# Reading the interface between a minibinder and a UspA-like protein

The starting design is a 78-residue minibinder that lays its first strand and first helix against a universal stress protein (UspA-like) from Cyanophyceae. All structures and binding outcomes described here come from computational prediction, not from measurement.

Target sequence: MFQKILVAIDDSELSRTIFERSLTLAKADRSELMLIHVLTMLDDFYPGDTFIGIPASAMRIYAEKLEKREQAGIEKLRLLESEATAAGVVTKFTQNIGDPGKMICEVAKTWNANLVVIGRRGLSGLSELFSGSVSNYVLHHSPCDVLTIQGIARTVPQPEPPKIVACAT

Starting binder: GKKRKLQIEMPIEEVESIIFKFLRRLLQSMDDPILSVNGEKVDSIPEIREHYSPLVDIEVKSKDQTYLIRLILYEEEN

A model of the two together, with the target as the first chain:
Amino acid sequence: MFQKILVAIDDSELSRTIFERSLTLAKADRSELMLIHVLTMLDDFYPGDTFIGIPASAMRIYAEKLEKREQAGIEKLRLLESEATAAGVVTKFTQNIGDPGKMICEVAKTWNANLVVIGRRGLSGLSELFSGSVSNYVLHHSPCDVLTIQGIARTVPQPEPPKIVACAT
Amino acid sequence: GKKRKLQIEMPIEEVESIIFKFLRRLLQSMDDPILSVNGEKVDSIPEIREHYSPLVDIEVKSKDQTYLIRLILYEEEN
Repeated sequence: MFQKILVAIDDSELSRTIFERSLTLAKADRSELMLIHVLTMLDDFYPGDTFIGIPASAMRIYAEKLEKREQAGIEKLRLLESEATAAGVVTKFTQNIGDPGKMICEVAKTWNANLVVIGRRGLSGLSELFSGSVSNYVLHHSPCDVLTIQGIARTVPQPEPPKIVACAT
Repeated sequence: GKKRKLQIEMPIEEVESIIFKFLRRLLQSMDDPILSVNGEKVDSIPEIREHYSPLVDIEVKSKDQTYLIRLILYEEEN
């Protein structure tokens, strides 16, 4: 049914679920996978349209962090690609730099994806690709079908049942 | 379309190792970007050296994004 599946990957725990479900689907349909990670830049450097001065040392630290995030993303993509290939699924990956929703949609278009798989909400707090704004953009601009996967909170306890309060009258 | 503005005080000798690397990644992230220095279009990142001054305004612009980087350049004292 789906021959080319584009799978969004970031550092969140939801990405493992997204990958595993996409791999299961790809085995069943004999699909190709493309794994995409989008590296964002300058997320919090610009609080508005006013120039904010920073020293060279802050820019050096930012550049080093960006390089480390880039390398960590590539390493994760290579590991997941190796897992999928070992499971018999033709897989490749790409890392793009820029706006996550736009890059996902552009890669889906240029690769001729039949399905885009993305998370709807990240529950761990460090999801670059699974915010409401990113998933909303992808749902509105994707050139193909979209499967959204919602995270399950693994450590959230069940709420206690409400107490029953008897009323006399 | 976001506009992003950043000002950096930096010694001239660090521009290539930090700013050019950052610009290369930024250009990769944008669709058909136009690079300008002090209002003049340049065709490549190394061309920026020809425009060094105590204040250098770098603009990277695409259809829906604009990045403005202001460098306040100085020479380190001996």

The binder's first strand runs alongside a target loop spanning Phe45 to Pro55. Binder Gln7 and Glu9 form backbone hydrogen bonds with the target, while binder Leu6 and Ile8 rest on its nonpolar side chains. Target Phe51 meets both this strand and the binder's fourth.

The binder's helix lies against a target helix, covering target Met59 and forming salt bridges to target Arg60, Glu67 and Glu70. Its far end reaches Ile97 on a target strand. Each mutant below is compared with the parent, meaning the best design so far.

## 1. S29D

S29D is predicted to weaken binding. In the parent, binder Ser29 sits near the end of the helix, against target Ile97. Aspartate brings a charge that is costly to strip of water beside a hydrocarbon side chain, which may explain the loss. The mutant cannot be placed reliably on the target, so its own contacts are unknown.

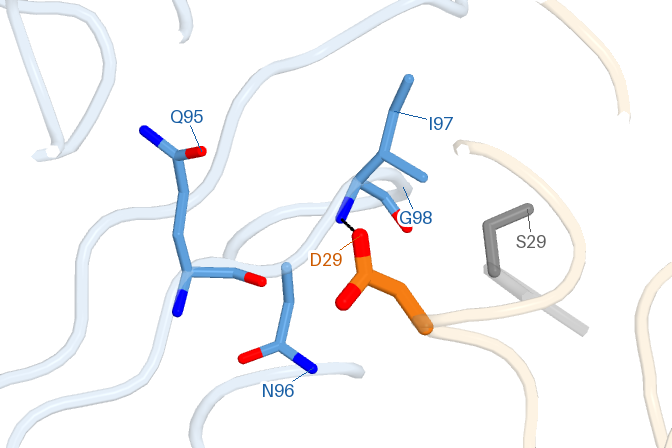
S29D, with the old side chain in gray, the new one in orange, and target Gln95, Asn96, Ile97 and Gly98 in blue. Only one of the repeated predictions is pictured each time, with dashes for its possible hydrogen bonds; the text follows the consensus of the predictions, so the two can differ.

## 2. L6P/E14L

The double mutant L6P/E14L ranks lower than the parent. Binder Leu6 normally nestles against target Phe45, Tyr46 and Ile54, and binder Glu14 forms a salt bridge from the helix to target Arg60. Proline fits poorly in a strand, and leucine cannot pair with a charge. Either edit could be responsible, and no dependable pose emerges to help tell them apart.

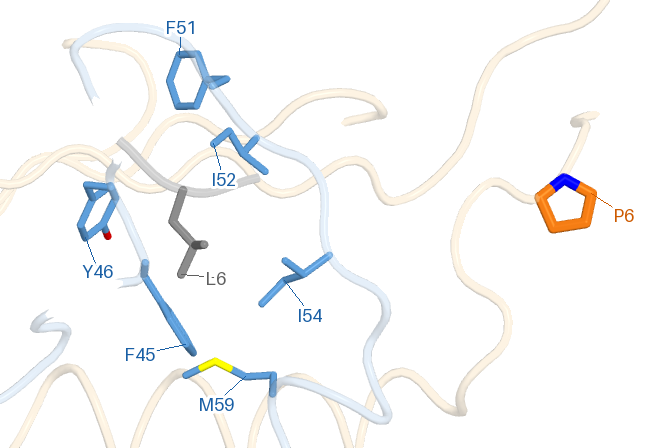
L6P overlaid on the parent's pose, near target Phe45, Tyr46 and Ile54.

## 3. Q7P

Q7P is expected to hurt. Binder Gln7 touches target Phe51 and Gly53, and its backbone hydrogen-bonds to target Ile52 and Ile54. Proline has no amide hydrogen to donate and restricts the backbone's shape. The mutant's placement is uncertain, but disrupted pairing with the target loop is a likely cause.

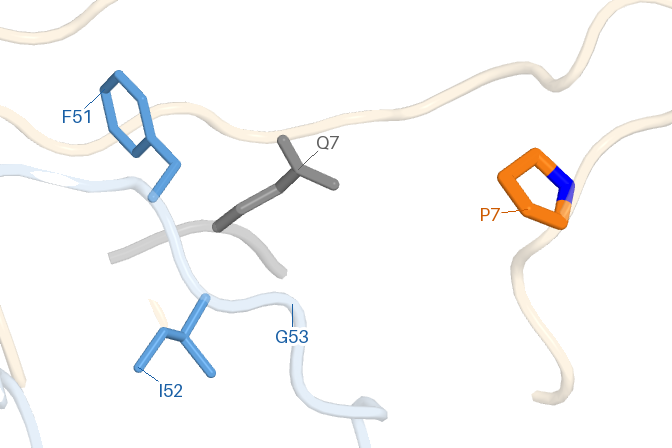
Q7P laid onto the parent's pose, beside target Phe51, Ile52 and Gly53.

## 4. I8W

I8W underperforms in silico. On the binder's first strand, Ile8 fits against target Ile54 and Met59. Tryptophan is also hydrophobic, but its rigid double ring needs much more room. Crowding is a reasonable inference, although the model offers no trustworthy arrangement in which to check it.

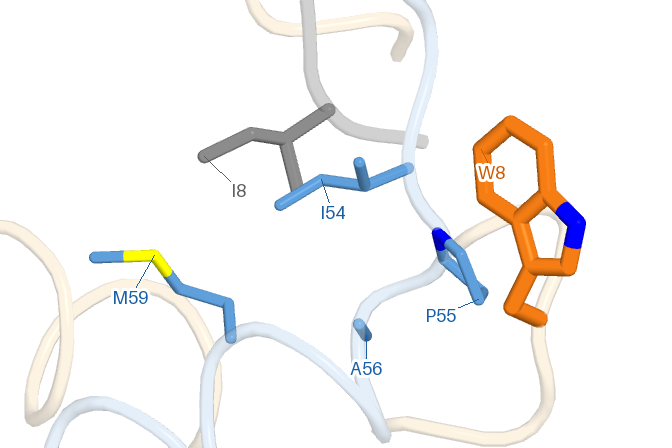
I8W superimposed on the parent's pose, with target Ile54, Pro55, Ala56 and Met59.

## 5. I8T/L68K

Together, the edits I8T/L68K are predicted to destabilize the complex. Threonine offers less nonpolar surface where binder Ile8 meets target Ile54 and Met59. Lysine puts a charge where binder Leu68, on the fourth strand, leans on target Phe51. Both plausibly erode hydrophobic packing, but neither is tested alone, and the mutant finds no clear binding position.

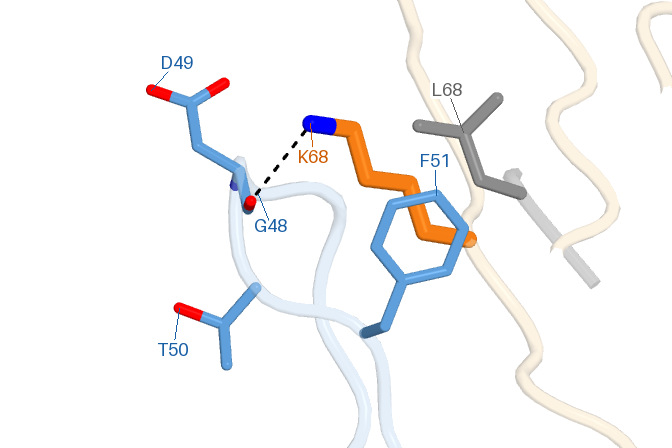
L68K with target Gly48, Asp49, Thr50 and Phe51.

## 6. R25L

R25L ranks about level with the parent and is not carried forward. Binder Arg25 extends from the helix to lie on target Met41 and Ile97 and form a salt bridge with target Glu70. Leucine gives up the charge, perhaps compensating with nonpolar contact. That reading is tentative, because the mutant's pose is unresolved.

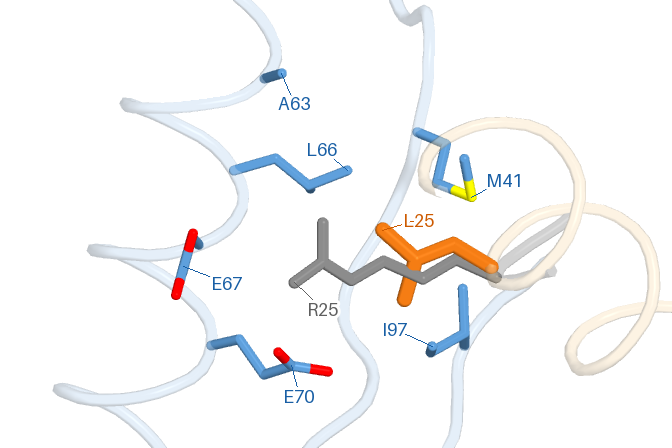
R25L overlaid on the parent's pose, among target Met41, Leu66, Glu70 and Ile97.

## 7. I18V

I18V makes little predicted difference, so the parent stays. Binder Ile18, on the helix, contacts target Met59 and Arg60, and valine, one carbon smaller, reaches both as well. Elsewhere, the backbone hydrogen bond between binder Glu9 and target Ile54 disappears. The interface seems to tolerate both the small trim and that loss.

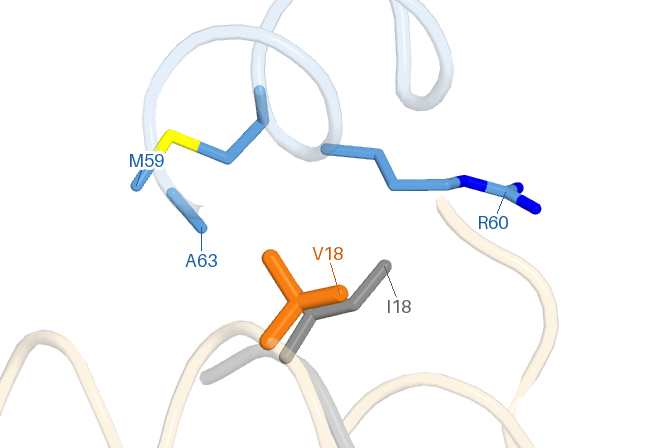
I18V facing target Met59, Arg60 and Ala63.

## 8. I19R/R70G

Weaker binding is predicted for I19R/R70G. In the parent, binder Ile19 on the helix touches target Met59, and binder Arg70 on the fourth strand lies against target Phe51. The first edit brings charge to a nonpolar contact, while the second removes a side chain and may loosen the strand. With no reliable model of the mutant complex, either or both may be the cause.

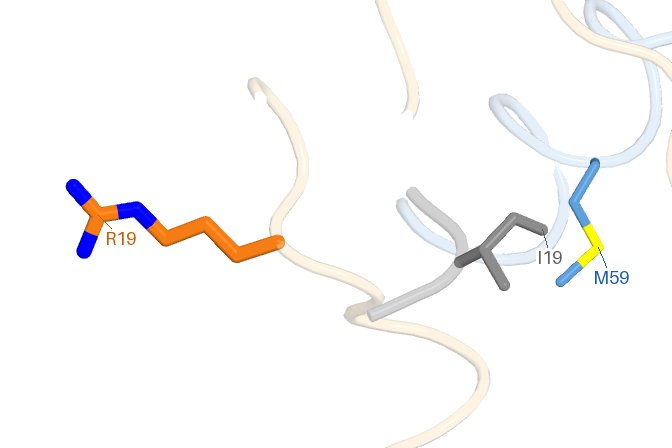
I19R laid onto the parent's pose, next to target Met59.

## 9. E9A/L26F

E9A/L26F ranks below the parent. Binder Glu9 bonds to target Ile54 and Ala56 through backbone atoms, which alanine also has. Binder Leu26, on the helix, only grazes target Met41. These contacts do not explain the result, and the mutant's placement is too doubtful to add anything.

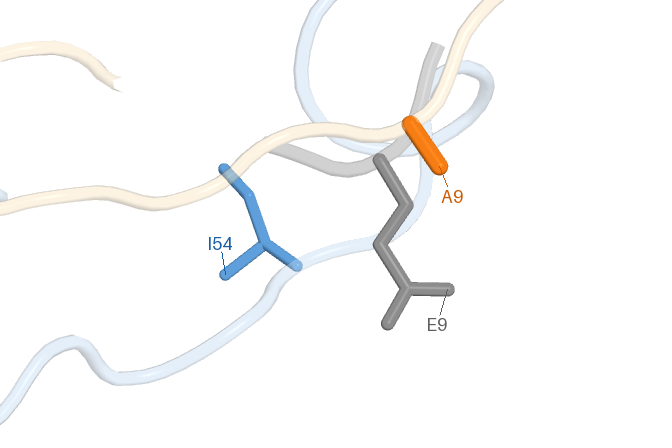
E9A beside target Ile54.

## 10. Q7I/L26F

The combination Q7I/L26F is expected to hurt binding. Isoleucine could in principle keep the backbone bonds of binder Gln7, though it presents a branched side chain to target Phe51 and Gly53. No convincing pose shows whether it does. This mutant and the previous one share L26F, which casts suspicion on the bulkier ring near target Met41, but neither isolates that edit.

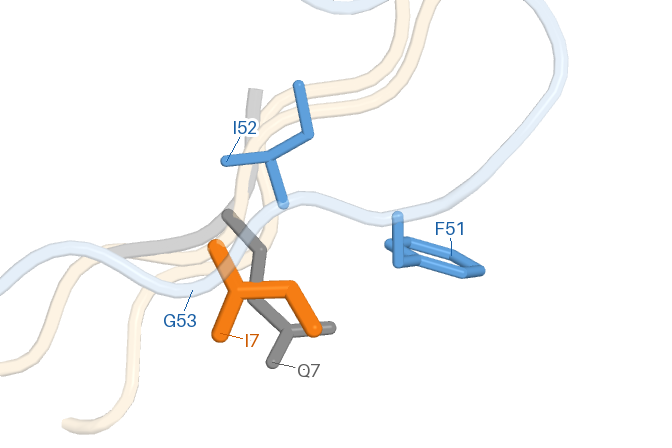
Q7I with target Phe51, Ile52 and Gly53.

## 11. R70P

R70P is predicted to destabilize the complex. Proline lacks the long side chain that binder Arg70 rests on target Phe51, and it may distort the fourth strand. The new contacts cannot be read with confidence. Lost packing or a less stable strand would fit both this result and the earlier mutant with glycine here.

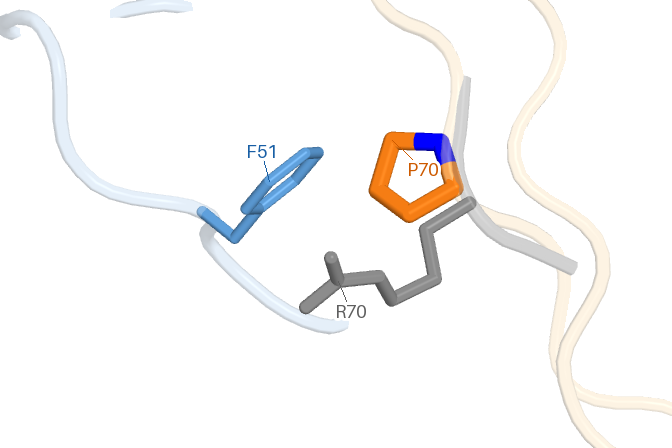
R70P superimposed on the parent's pose, near target Phe51.

## 12. E14Y

In silico, E14Y underperforms the parent. Binder Glu14 offers a negative charge to target Arg60, and neutral tyrosine cannot replace that salt bridge. Although the mutant has no well-defined pose, this single edit suggests that the charge pair matters, in keeping with the lower rank of L6P/E14L.

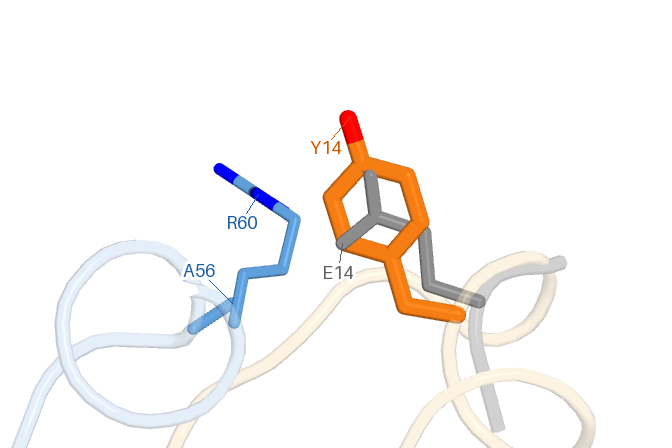
E14Y overlaid on the parent's pose, with target Ala56 and Arg60.

## 13. R4L/I19Y

R4L/I19Y is predicted to weaken binding. Binder Arg4, early in the first strand, lies against target Tyr46, and leucine may be too short to reproduce that contact. Tyrosine may in turn be too large where binder Ile19 meets target Met59. The model does not settle on a bound arrangement, and the two effects cannot be separated.

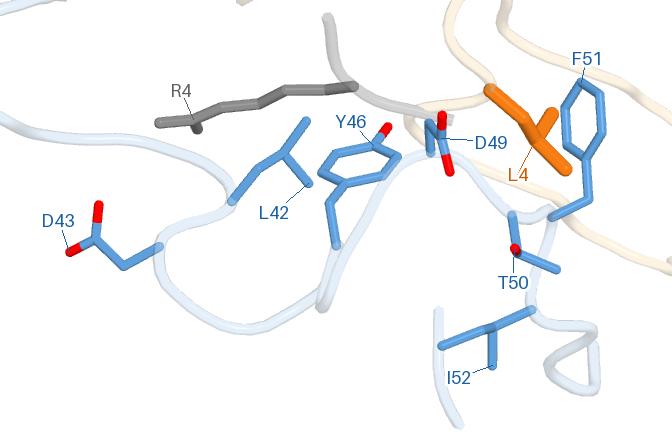
R4L laid onto the parent's pose, near target Asp43, Tyr46, Asp49 and Phe51.

## 14. Q28L

Q28L is predicted to stabilize the complex, and this mutant becomes the parent. Binder Gln28, late in the helix, only brushes target Ile97, whereas leucine packs against it. Matching one aliphatic side chain with another probably helps by shielding nonpolar surface from water. The gain comes despite loss of the backbone bond between binder Glu9 and target Ile54.

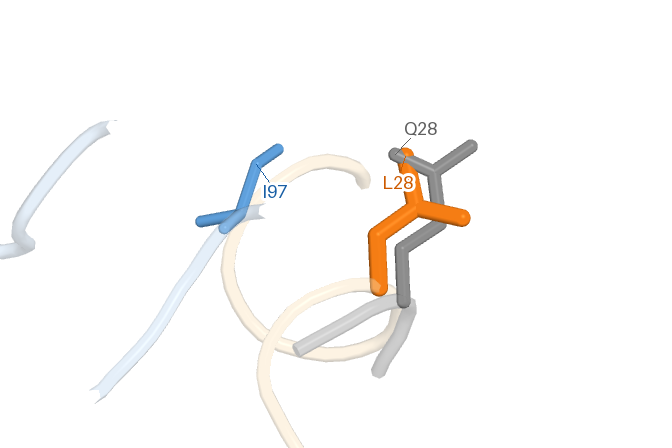
Q28L next to target Ile97.

## 15. R25N

R25N ranks lower than the new parent. In that parent, binder Arg25 stretches across target Leu66, Glu67 and Ile97 and pairs with target Glu70. Short, polar asparagine probably supplies neither the packing nor the salt bridge, though its position is uncertain. Since uncharged leucine is tolerated in the starting design, lost charge alone seems an incomplete explanation.

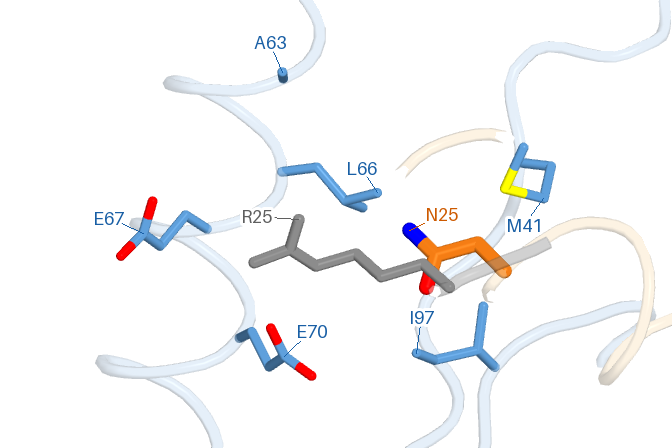
R25N among target Met41, Leu66, Glu67, Glu70 and Ile97.

## 16. R25Y

R25Y outperforms the parent by a wide margin in silico and is carried forward with Q28L. Binder Tyr25 keeps arginine's contacts with target Leu66 and Ile97 and also packs against target Leu39, Met41 and Glu70. A hydrogen bond to Glu70 replaces the salt bridge. Elsewhere, binder Ile8 gains contact with target Ala56, and binder Lys21 settles against target Ala63 and Glu67.

This part of the target is a hydrophobic patch with an acidic rim, and tyrosine appears to suit both, through its ring and its hydroxyl. On that reading, arginine serves the rim but covers less of the patch, leucine offers only nonpolar surface, and asparagine does neither job well.

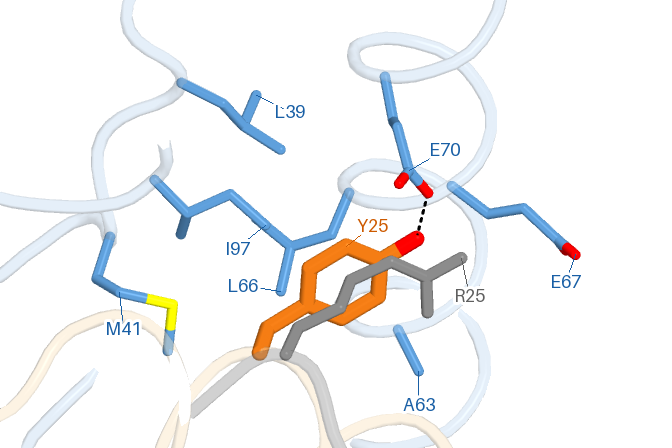
R25Y among target Leu39, Met41, Leu66, Glu70 and Ile97.

## 17. K5Y/Q7E

K5Y/Q7E is predicted to weaken binding sharply, and the parent is retained. Binder Lys5 hydrogen-bonds to the backbone of target Asp49 and lies along target Asp49, Thr50 and Phe51, whereas tyrosine merely skims target Phe51 and Ile52. Binder Glu7 keeps the backbone bond to target Ile54 but loses glutamine's bond to Ile52 and its contact with Phe51.

The effects spread. Binder Tyr25 gains a hydrogen bond to the backbone of target Leu66, but binder Ile8, Tyr25 and Ser29 lose their packing with target Ala56, Glu70 and Ile97, respectively. A looser hold on the loop may shift the whole binder, though each edit's share is unknown.

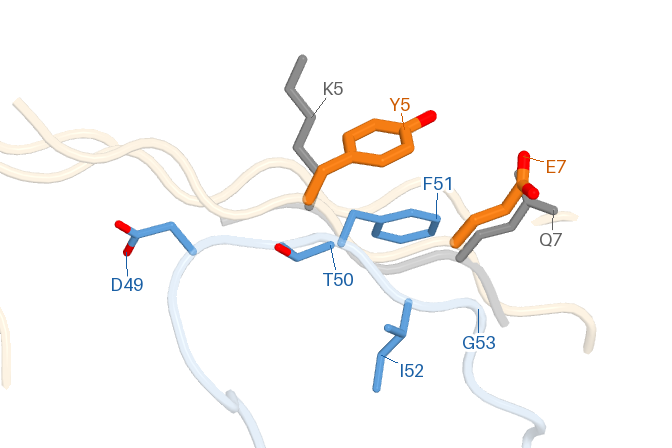
K5Y/Q7E alongside target Asp49, Thr50, Phe51, Ile52 and Gly53.

## 18. S17D/K21I

S17D/K21I is expected to help, and both helix edits are kept. Binder Ser17 has no consistent target contact, while aspartate just reaches target Arg60, where opposite charges may offer some attraction. Binder Ile21 keeps lysine's packing against target Ala63 and Glu67 without the salt bridge to Glu67, suggesting that nonpolar contact can suffice here.

Farther away, binder Arg4 and Phe22 gain contact with target Phe45, and Arg4 also bonds to its backbone, while binder Ile8 loses contact with target Ile54. The improvement cannot be assigned to either edit alone.

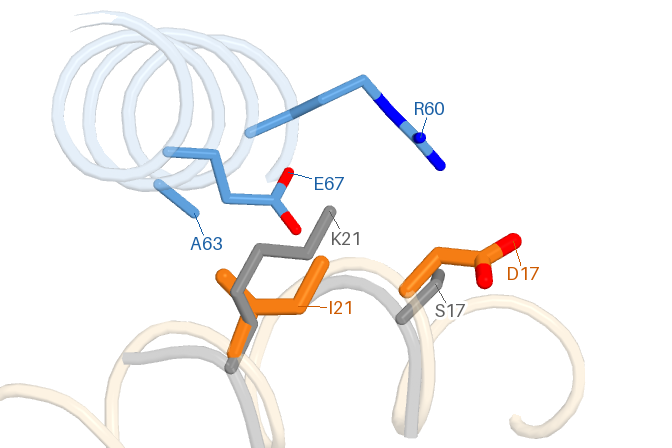
S17D/K21I with target Arg60, Ala63 and Glu67.

## The final design and what the target favors

The best design carries S17D/K21I/R25Y/Q28L. It ranks far higher than the start, and its interface is predicted with confidence.

Final binder: GKKRKLQIEMPIEEVEDIIFIFLRYLLLSMDDPILSVNGEKVDSIPEIREHYSPLVDIEVKSKDQTYLIRLILYEEEN

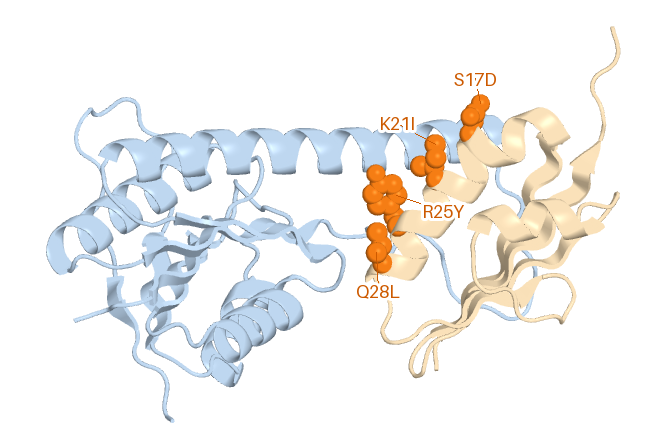
The whole final complex, with the target in pale blue, the binder in pale orange, and side chains that differ from the start as orange spheres.

The predictions favor a binder whose first strand pairs with the target loop. In the final model, binder Lys3, Lys5 and Gln7 supply backbone bonds to target Gly48, Ile52 and Ile54, and binder Arg4 forms a salt bridge with target Asp43. Medium-sized hydrophobic side chains suit binder positions 6 and 8, while binder Lys5, Gln7, Leu68 and Arg70 gather around target Phe51.

Along the helix, the predictions favor nonpolar packing bordered by complementary charges. Binder Ile18 and Phe22 cover target Met59, with valine tolerated at 18, and binder Ile21 rests on target Ala63. Binder Glu14 and Arg24 pair with target Arg60 and Glu70, respectively. The clearest single-edit gains come from tyrosine at binder position 25, which spans the hydrophobic patch and bonds to its acidic rim, and leucine at 28, against target Ile97.

The predictions argue against proline in the binder's contacting strands, a very bulky ring at position 8, loss of the acid at 14, a short polar side chain at 25 and a negative charge at 29. With less certainty, because the evidence comes from paired edits, they also discourage charge or bulk at 19, phenylalanine at 26, and replacing the side chains that surround target Phe51.